# Minibinder mutations against methylated-DNA--protein-cysteine methyltransferase

Target, methylated-DNA--protein-cysteine methyltransferase: MVLYKQIYHSPLGDLSLVANNQGLIGVWFLNQKYFEQGLEGETVIEQANTILDQAKQWLDTYFAGENPNMVKFPLNPRGTAFQKRVWQALSEIPWGQTRAYGDIAQKINCPSARAIGGSVSRNPLSIIIPCHRVLGAAGQMTGYAAGIDKKMWLLEHEGFKVDK

Starting binder: DREERRRRKRVFDRFLDRLKEVDDALYDKIVEFFVNNPDLLGEAMGGKTEEDFDRMSDEELAAFARRLLQ

Predicted structure:
């Protein structure tokens, strides 16, 4: 199985974009926690494909300050069934809005808000699956695999007023 | 009842908060286990309190988590 990879240059630093012919597998900030996790031993070619081109166009729209809205190319994030349920719930958080971990837990009928945190931090599709839009119960700006500064930037970019 | 359920959630949440800092892979296994076996949560937490987990060493916490997965 062959994976295609390219670097996307963003205002927040470089992103590693990885896809196969069936979907986008990863979008990772180069210094984030869990960088390219699960790709060990895979054959990776530094080459574009249609999915990577679509992901770059989505990110171009996003960083231009426009809501790209619905992702119109296949996503193929690797994870457990529970992780995918969490990530699906994250994908439903609208641009410029936030949810608490407890809101996500309730939405997927999980008994523990803390159980959500591990899945949120393991999100393989930064920005596209908007884990930066999840906050603590009292609005705490806690936890982001790429660092709190990037999380704050993304939220402010989307028009959410971050209390510094 | 609702009060006991809320207490169990707080205790479990404290356990998870500690475990995430101690052993990230073991934390993931625990979460997956209890999501698939929610009825076992009460028995697994037993009579433990949030303070019990605060007092455990990192090694004791990891050992407790491993026993739950057996």
């Amino acid at each position: 199985m062959v994976l295609y990879k390219q670097i996307y240059h963003s205002p927040l630093g470089d992103l590693s974009l990885v896809a196969n012919n069936q979907g986008l597998i990863g979008v990772w900030f180069l210094n984030q926690k869990y960088f390219e996790q699960g790709l060990e031993g895979e054959t990776v070619i530094e080459q574009a494909n249609t999915i990577l081109d679509q992901a770059k166009q989505w990110l171009d729209t996003y960083f231009a300050g426009e809501n790209p809205n619905m992702v119109k190319f296949p996503l193929n994030p690797r994870g457990t069934a529970f992780q995918k349920r969490v990530w699906q719930a994250l994908s439903e958080i609208p641009w410029g809005q936030t949810r608490a971990y407890g809101d996500i837990a309730q939405k997927i009928n999980c008994p523990s808000a803390r159980a959500i945190g591990g899945s949120v931090s393991r999100n393989p599709l930064s920005i596209i699956i908007p884990c930066h839009r999840v906050l603590g119960a009292a609005g705490q700006m806690t936890g982001y695999a790429a660092g709190i500064d990037k999380k704050m930037w993304l939220l402010e970019h989307e028009g959410f007023k971050v209390d510094k | 009842d609702r009060e006991e359920r809320r207490r169990r959630k707080r205790v479990f949440d404290r356990f998870l908060d500690r475990l995430k800092e101690v052993d990230d892979a073991l934390y993931d296994k625990i979460v997956e286990f209890f999501v698939n076996n929610p009825d076992l949560l009460g028995e697994a937490m037993g009579g433990k309190t949030e303070e019990d987990f605060d007092r455990m060493s990192d090694e004791e916490l990891a050992a407790f988590a491993r026993r739950l997965l057996q």

All structures and binding outcomes here are predictions drawn from modeled complexes, and none is measured.

## Design 1: Ala62Met

Ala62Met is probably a neutral change, by prediction, relative to the reference (the best design so far, here the starting binder). It lengthens a small side chain in the binder's fifth helix. Neither version settles into a reliable position on the target, and the mutation is not kept.

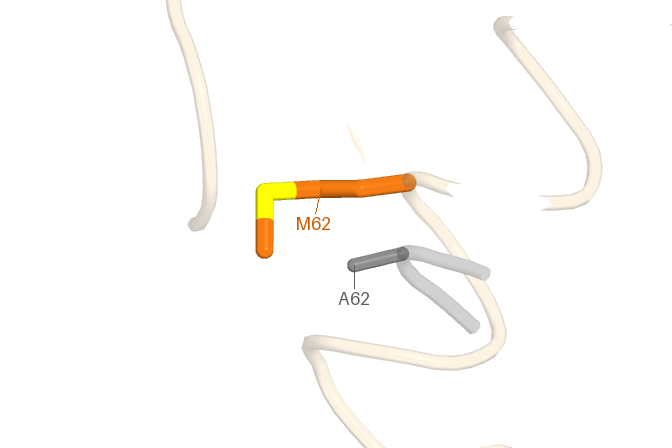
Ala62Met, with no target residue near enough to draw; close-ups show the old side chain in gray, the new one in orange and target residues in blue. These views use one predicted model apiece and draw its polar contacts as dashes; the text counts only contacts that most of the models share.

## Design 2: Asp13Ser

The predicted outcome of Asp13Ser for engagement of the target is a loss. Serine keeps a polar group in the binder's first helix but is shorter and uncharged. With the binding mode uncertain before and after, no particular contact can be blamed. Asp13 stays.

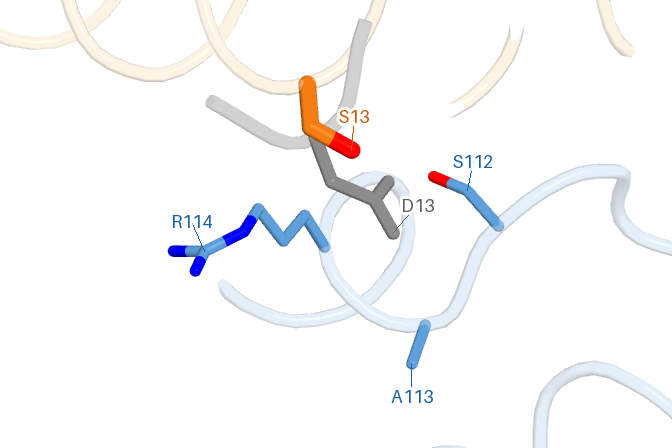
Asp13Ser with target Ser112, Ala113 and Arg114.

## Design 3: Asp13Ile + Val31Glu + Phe53Tyr

The Asp13Ile + Val31Glu + Phe53Tyr variant, set against the reference, is predicted to be a weaker binder. It removes a charge from the first helix, adds one to the second and adds a hydroxyl to the fourth. The complex remains poorly defined and the three effects cannot be separated. All are dropped.

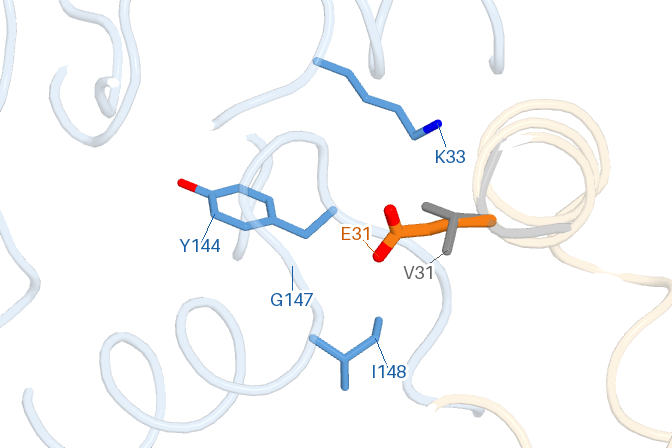
Val31Glu, with the old binder laid onto the new pose, and target Lys33, Tyr144, Gly147 and Ile148.

## Design 4: Asp28Trp

The binder with Asp28Trp is expected to underperform the reference. A bulky aromatic ring replaces a small acid in the second helix. Neither model places the binder dependably enough to show why this hurts, and Asp28 is retained.

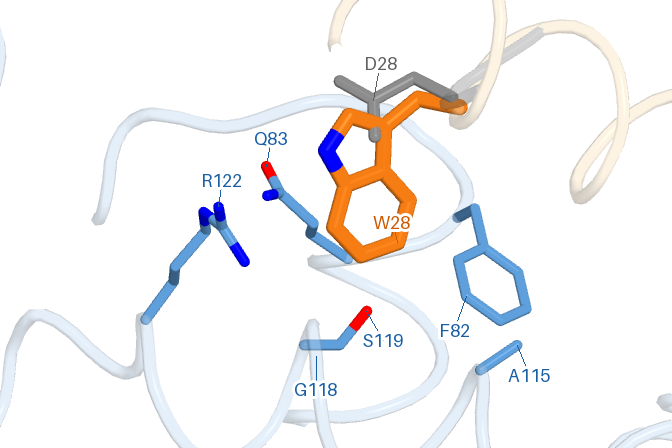
Asp28Trp, with the old binder laid onto the new pose, and target residues including Phe82, Gln83 and Arg122.

## Design 5: Asp17Glu

Asp17Glu leaves the binder's predicted potency about where it was. This first-helix mutation preserves the negative charge and extends its reach by one carbon. The binder's placement is still unresolved, and the reference does not change.

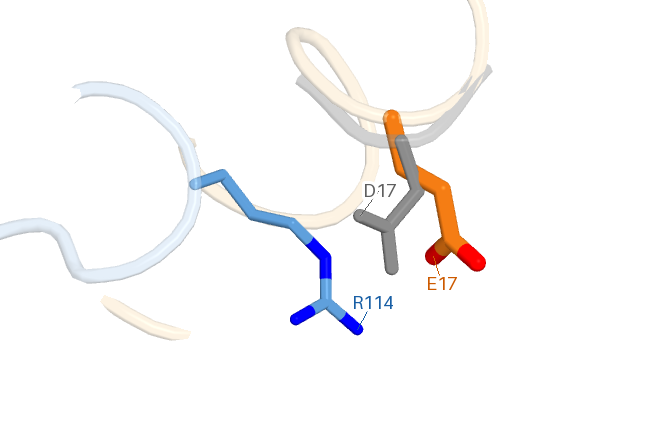
Asp17Glu with target Arg114.

## Design 6: Asp13Tyr

Asp13Tyr probably makes a worse binder, according to the prediction. Again there are no trustworthy contacts to compare. However, a small polar residue and a large aromatic one have now each fared worse than aspartate, suggesting that its charge or shape matters. The mutation is discarded.

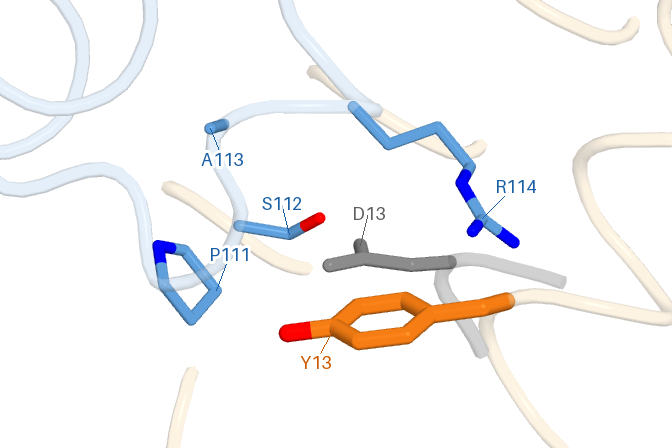
Asp13Tyr with target Pro111, Ser112, Ala113 and Arg114.

## Design 7: Tyr27Trp

The computed outcome of Tyr27Trp is essentially no change in engagement. The reference has no well-defined binding mode, whereas the new tryptophan in the second helix lies against target Ala115, Gly118 and Arg122. Alanine and glycine leave room for a ring to approach the target's helix, but these contacts bring no clear advantage. Tyr27 stays.

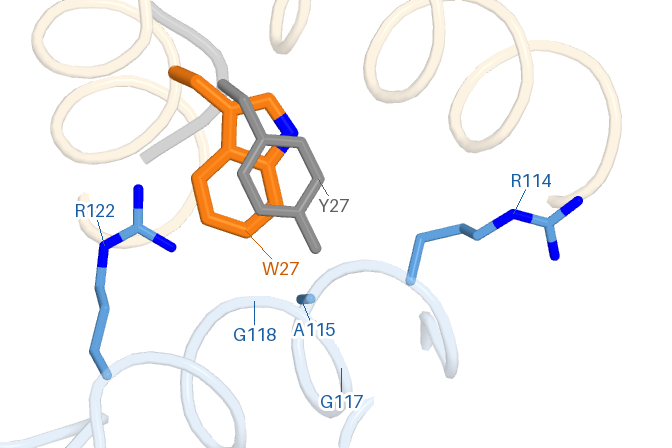
Tyr27Trp with target residues including Ala115, Gly118 and Arg122.

## Design 8: Asp24Met

The Asp24Met variant is predicted to be a stronger binder than the reference. Where the aspartate had no assignable partners, the methionine in the second helix rests against target Tyr34 and Arg122, and the complex takes a defined arrangement.

Although arginine is positively charged, the hydrocarbon part of its side chain offers a nonpolar surface. Flexible methionine can plausibly cover this and the tyrosine ring better than a short acid can. This design becomes the reference.

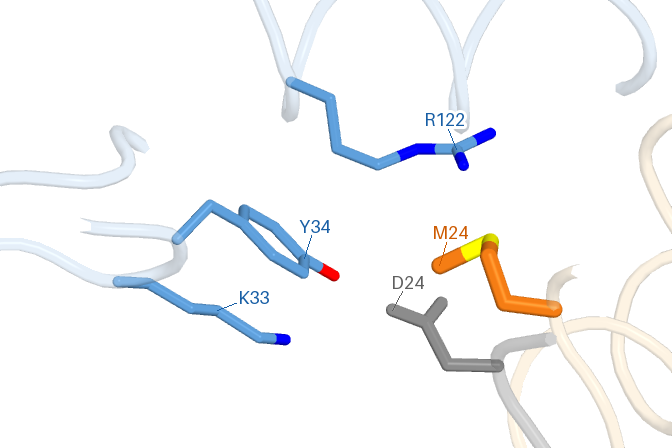
Asp24Met with target Lys33, Tyr34 and Arg122.

## Design 9: Pro38Arg

The binder with Pro38Arg falls far below the reference in predicted binding. Pro38, in the third helix, makes no lasting contact with the target, yet with arginine there the binder's placement becomes uncertain again. Proline restricts the backbone, so its role may be indirect, but the contacts do not establish a cause. The reference keeps Pro38.

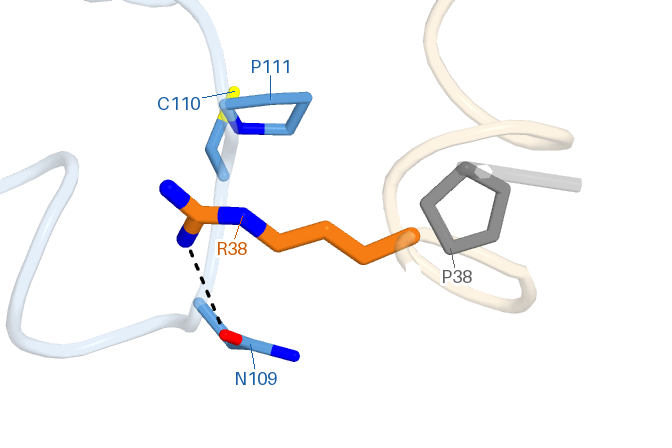
Pro38Arg with target Asn109, Cys110 and Pro111.

## Design 10: Arg8Ala

Arg8Ala renders the binder neither more nor less potent in the prediction. Neither residue at this first-helix position touches the target consistently, so removing the long, charged side chain sacrifices no stable interaction with it. The mutation is not carried forward.

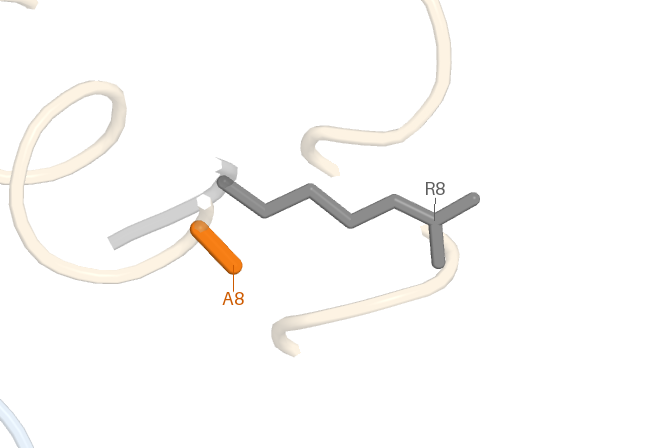
Arg8Ala, with no target residue near enough to draw.

## Design 11: Ala25Glu + Tyr27His + Pro38Arg

Ala25Glu + Tyr27His + Pro38Arg probably gives a better binder, as modeled. Position 25 has no persistent target partner before or after. In the reference, Tyr27 hydrogen-bonds to the backbone of target Arg114, Ala115 and Gly118 and leans on Gly118; the smaller His27 simply rests on Ala115. Arg38, unlike the proline, reaches a target loop, hydrogen-bonding to Asn109 and lying against Pro111.

The whole binder also shifts. Its Phe12 now meets target Pro111, while its Asp28 gives up a salt bridge with target Arg122 for a hydrogen bond and close contact with Thr80. Binder Leu16 leaves target Ala115, and binder Val35 leaves target Phe82.

Pro38Arg alone was strongly unfavorable, so its effect evidently depends on the accompanying mutations. Perhaps the shift lets arginine reach the loop productively, but no single mutation can take the credit. All three enter the new reference.

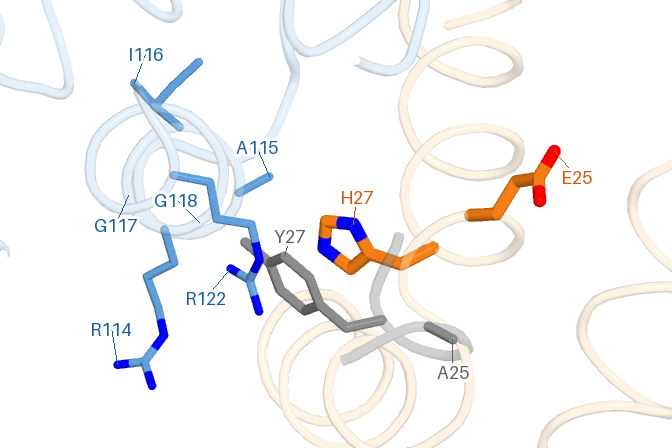
Tyr27His and Ala25Glu with target residues including Arg114, Ala115, Gly118 and Arg122.

## Design 12: Asp13Leu

The predicted outcome of Asp13Leu is a large loss of engagement. In the reference, Asp13 hydrogen-bonds to target Ser112 and sits against Arg114. With leucine, the model no longer finds a dependable binding mode.

Leucine is similar in size but cannot make that hydrogen bond or complement the nearby positive charge. A preference for a compact acid would also fit the earlier losses with serine, tyrosine and, among other mutations, isoleucine. Asp13 is retained.

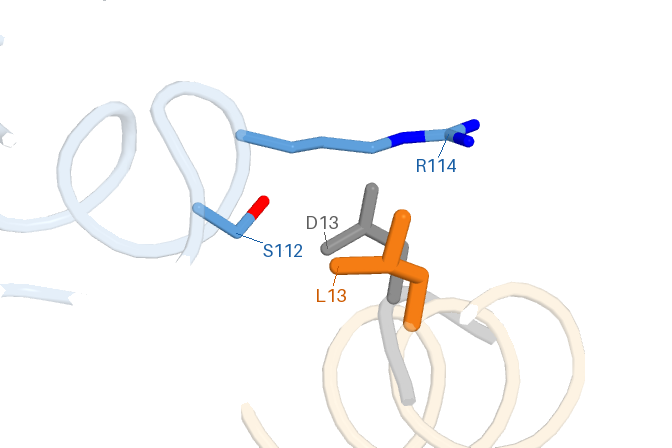
Asp13Leu with target Ser112 and Arg114.

## Design 13: Val35Ile

The Val35Ile variant, set against the reference, is predicted to be a much stronger binder. Val35, in the second helix, touches target Asn109 and Cys110 and makes a backbone hydrogen bond to Asn109. Isoleucine preserves all of this and also reaches target Phe82 and Arg85.

Both residues are nonpolar and branch next to the backbone, but isoleucine is one carbon longer. That carbon probably fills space between the target's loop and neighboring helix without disturbing the existing fit. This design becomes the reference.

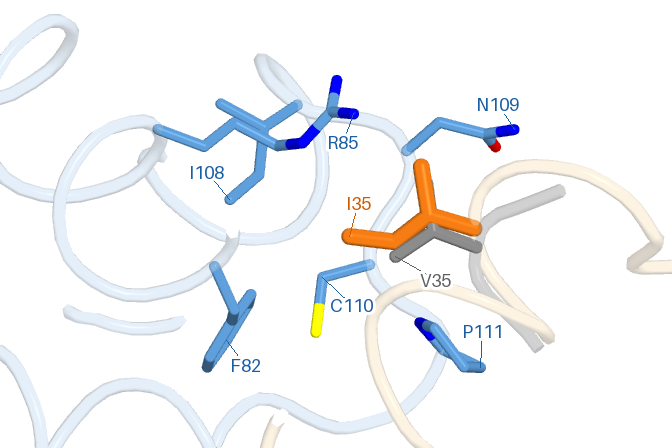
Val35Ile with target residues including Phe82, Arg85, Asn109 and Cys110.

## Design 14: Met24Lys + Asp28Tyr + Glu32Asp

The binder with Met24Lys + Asp28Tyr + Glu32Asp is expected to underperform the reference by a wide margin. All three second-helix positions engage the target in the reference. Met24 lies against Gly118 and Arg122, Asp28 hydrogen-bonds to Thr80 and touches both it and Phe82, and Glu32 forms a salt bridge with Arg85. After mutation, the binder has no reliable placement.

Lysine may be repelled by Arg122, tyrosine may crowd Thr80 and Phe82, and aspartate may be too short to pair well with Arg85. This design cannot distinguish among those explanations, and none of the mutations is kept.

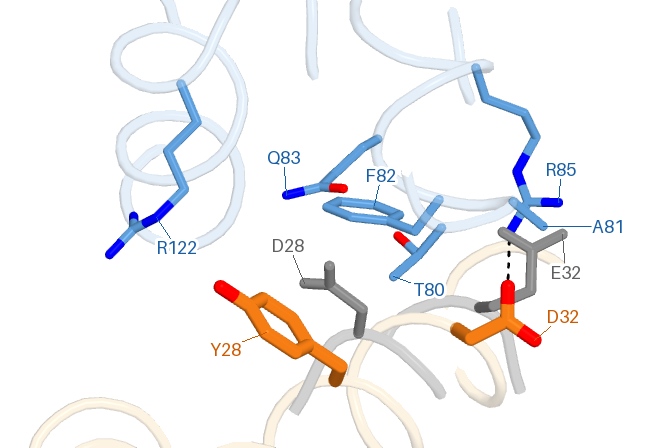
Asp28Tyr and Glu32Asp with target residues including Thr80, Phe82, Arg85 and Arg122.

## Design 15: Ile30Val

Ile30Val leaves the binder about as potent as the reference in the prediction. Position 30 shares a helix with several interface residues, but neither side chain maintains contact with the target. A one-carbon difference that mattered greatly at position 35 thus matters little here. Ile30 stays.

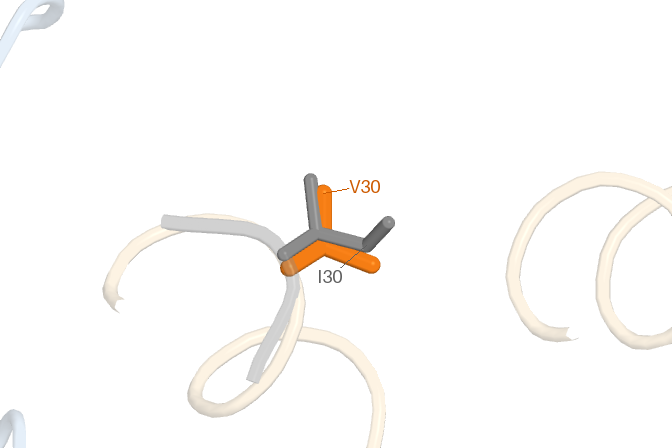
Ile30Val, with no target residue near enough to draw.

## Design 16: Val11Glu + Phe34Trp + Ile35Val

Val11Glu + Phe34Trp + Ile35Val is probably a much worse binder, by prediction. Position 11, in the first helix, has no regular target contact in either form. In the second helix, Phe34 only grazes target Pro111, whereas Trp34 lies against Pro111 and Ser112. Val35 still touches target Asn109 and Cys110 but loses Phe82, Arg85 and the backbone hydrogen bond.

Elsewhere, binder Phe12 loses target Pro111 and Ser112, possibly displaced by the tryptophan. Binder Leu16 and Glu32 gain contact with target Ala115 and Phe82, respectively, but this does not compensate. Undoing Val35Ile likely contributes to the loss, given that mutation's effect alone, although the other two may share the blame. The reference stands.

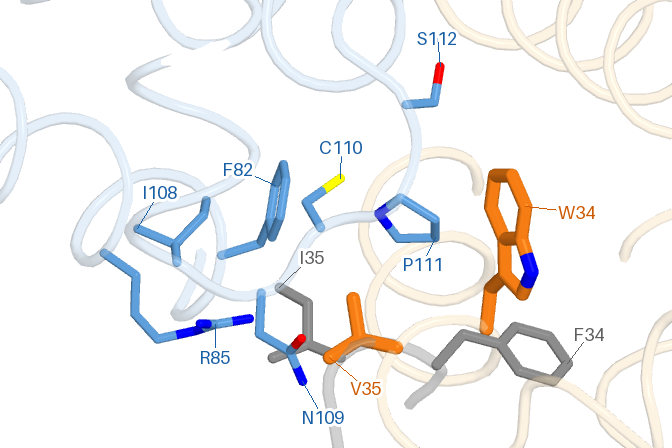
Ile35Val and Phe34Trp with target residues including Phe82, Arg85, Asn109, Pro111 and Ser112.

## Design 17: Asp39Ser

The predicted outcome of Asp39Ser for engagement is no appreciable change. Position 39 follows Arg38 in the third helix, but neither aspartate nor serine holds a contact with the target. The same substitution was costly at position 13, which illustrates how much the value of a charge depends on its surroundings. The mutation is not kept.

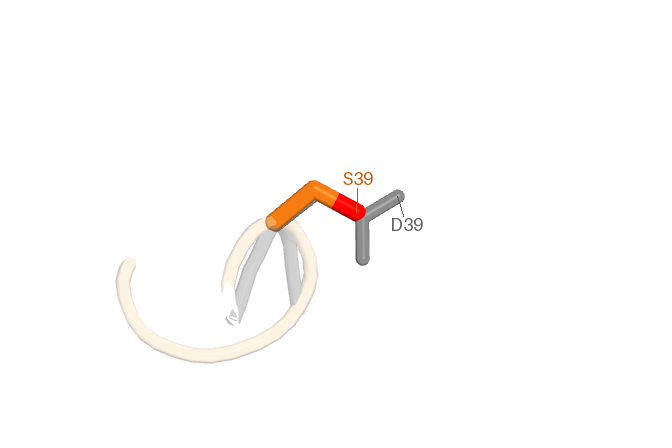
Asp39Ser, with no target residue near enough to draw.

## The final binder and what the predictions favor

The best binder overall is design 13, which carries Asp24Met + Ala25Glu + Tyr27His + Val35Ile + Pro38Arg. It is predicted to bind far better than the starting binder, and its modeled interface is well defined.

Final binder: DREERRRRKRVFDRFLDRLKEVDMELHDKIVEFFINNRDLLGEAMGGKTEEDFDRMSDEELAAFARRLLQ

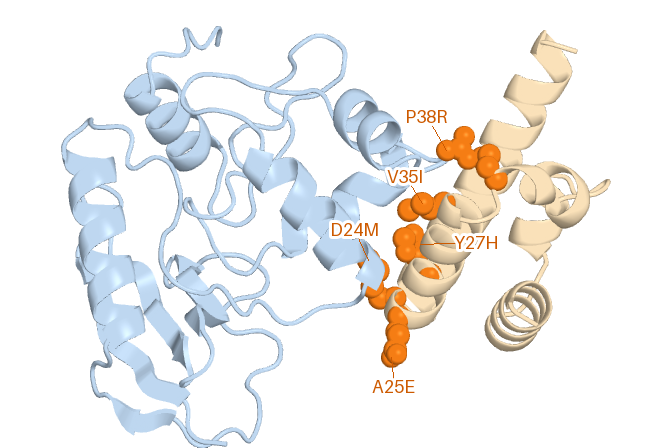
The final complex, with the target in pale blue, the binder in pale orange and side chains that differ from the start as orange spheres.

The predictions favor a nonpolar core supplied mainly by the binder's second helix. The clearest preference is isoleucine over valine at position 35, spanning target Phe82, Arg85, Asn109 and Cys110. Position 24 suits a flexible, uncharged methionine against target Gly118 and Arg122. Binder Val31 covers target Phe82 and Ala115, His27 also rests on Ala115, and Phe12 covers Pro111 and Ser112, although no design isolates the value of these three residues.

Around this core, the modeled interface pairs binder acids with the target's hydroxyl groups and arginines. Asp13, the best supported, hydrogen-bonds to Ser112 beside Arg114, and Asp28 hydrogen-bonds to Thr80. Asp17 and Glu32 form salt bridges with Arg114 and Arg85, respectively. Binder Arg38 hydrogen-bonds to target Asn109, including its backbone, and lies against Pro111, but is favored only in the company of Glu25 and His27.

The predictions argue against replacing Asp13, shortening Ile35 or introducing Arg38 alone. They also discourage a bulky aromatic residue at position 28 and, less certainly because each was tried only in combination, lysine at 24, glutamate at 31, aspartate at 32 and tryptophan at 34. The mutations tried at positions 8, 30, 39 and 62 make little difference. Above all, the predictions favor side chains that fill space against the target while leaving these polar pairings intact.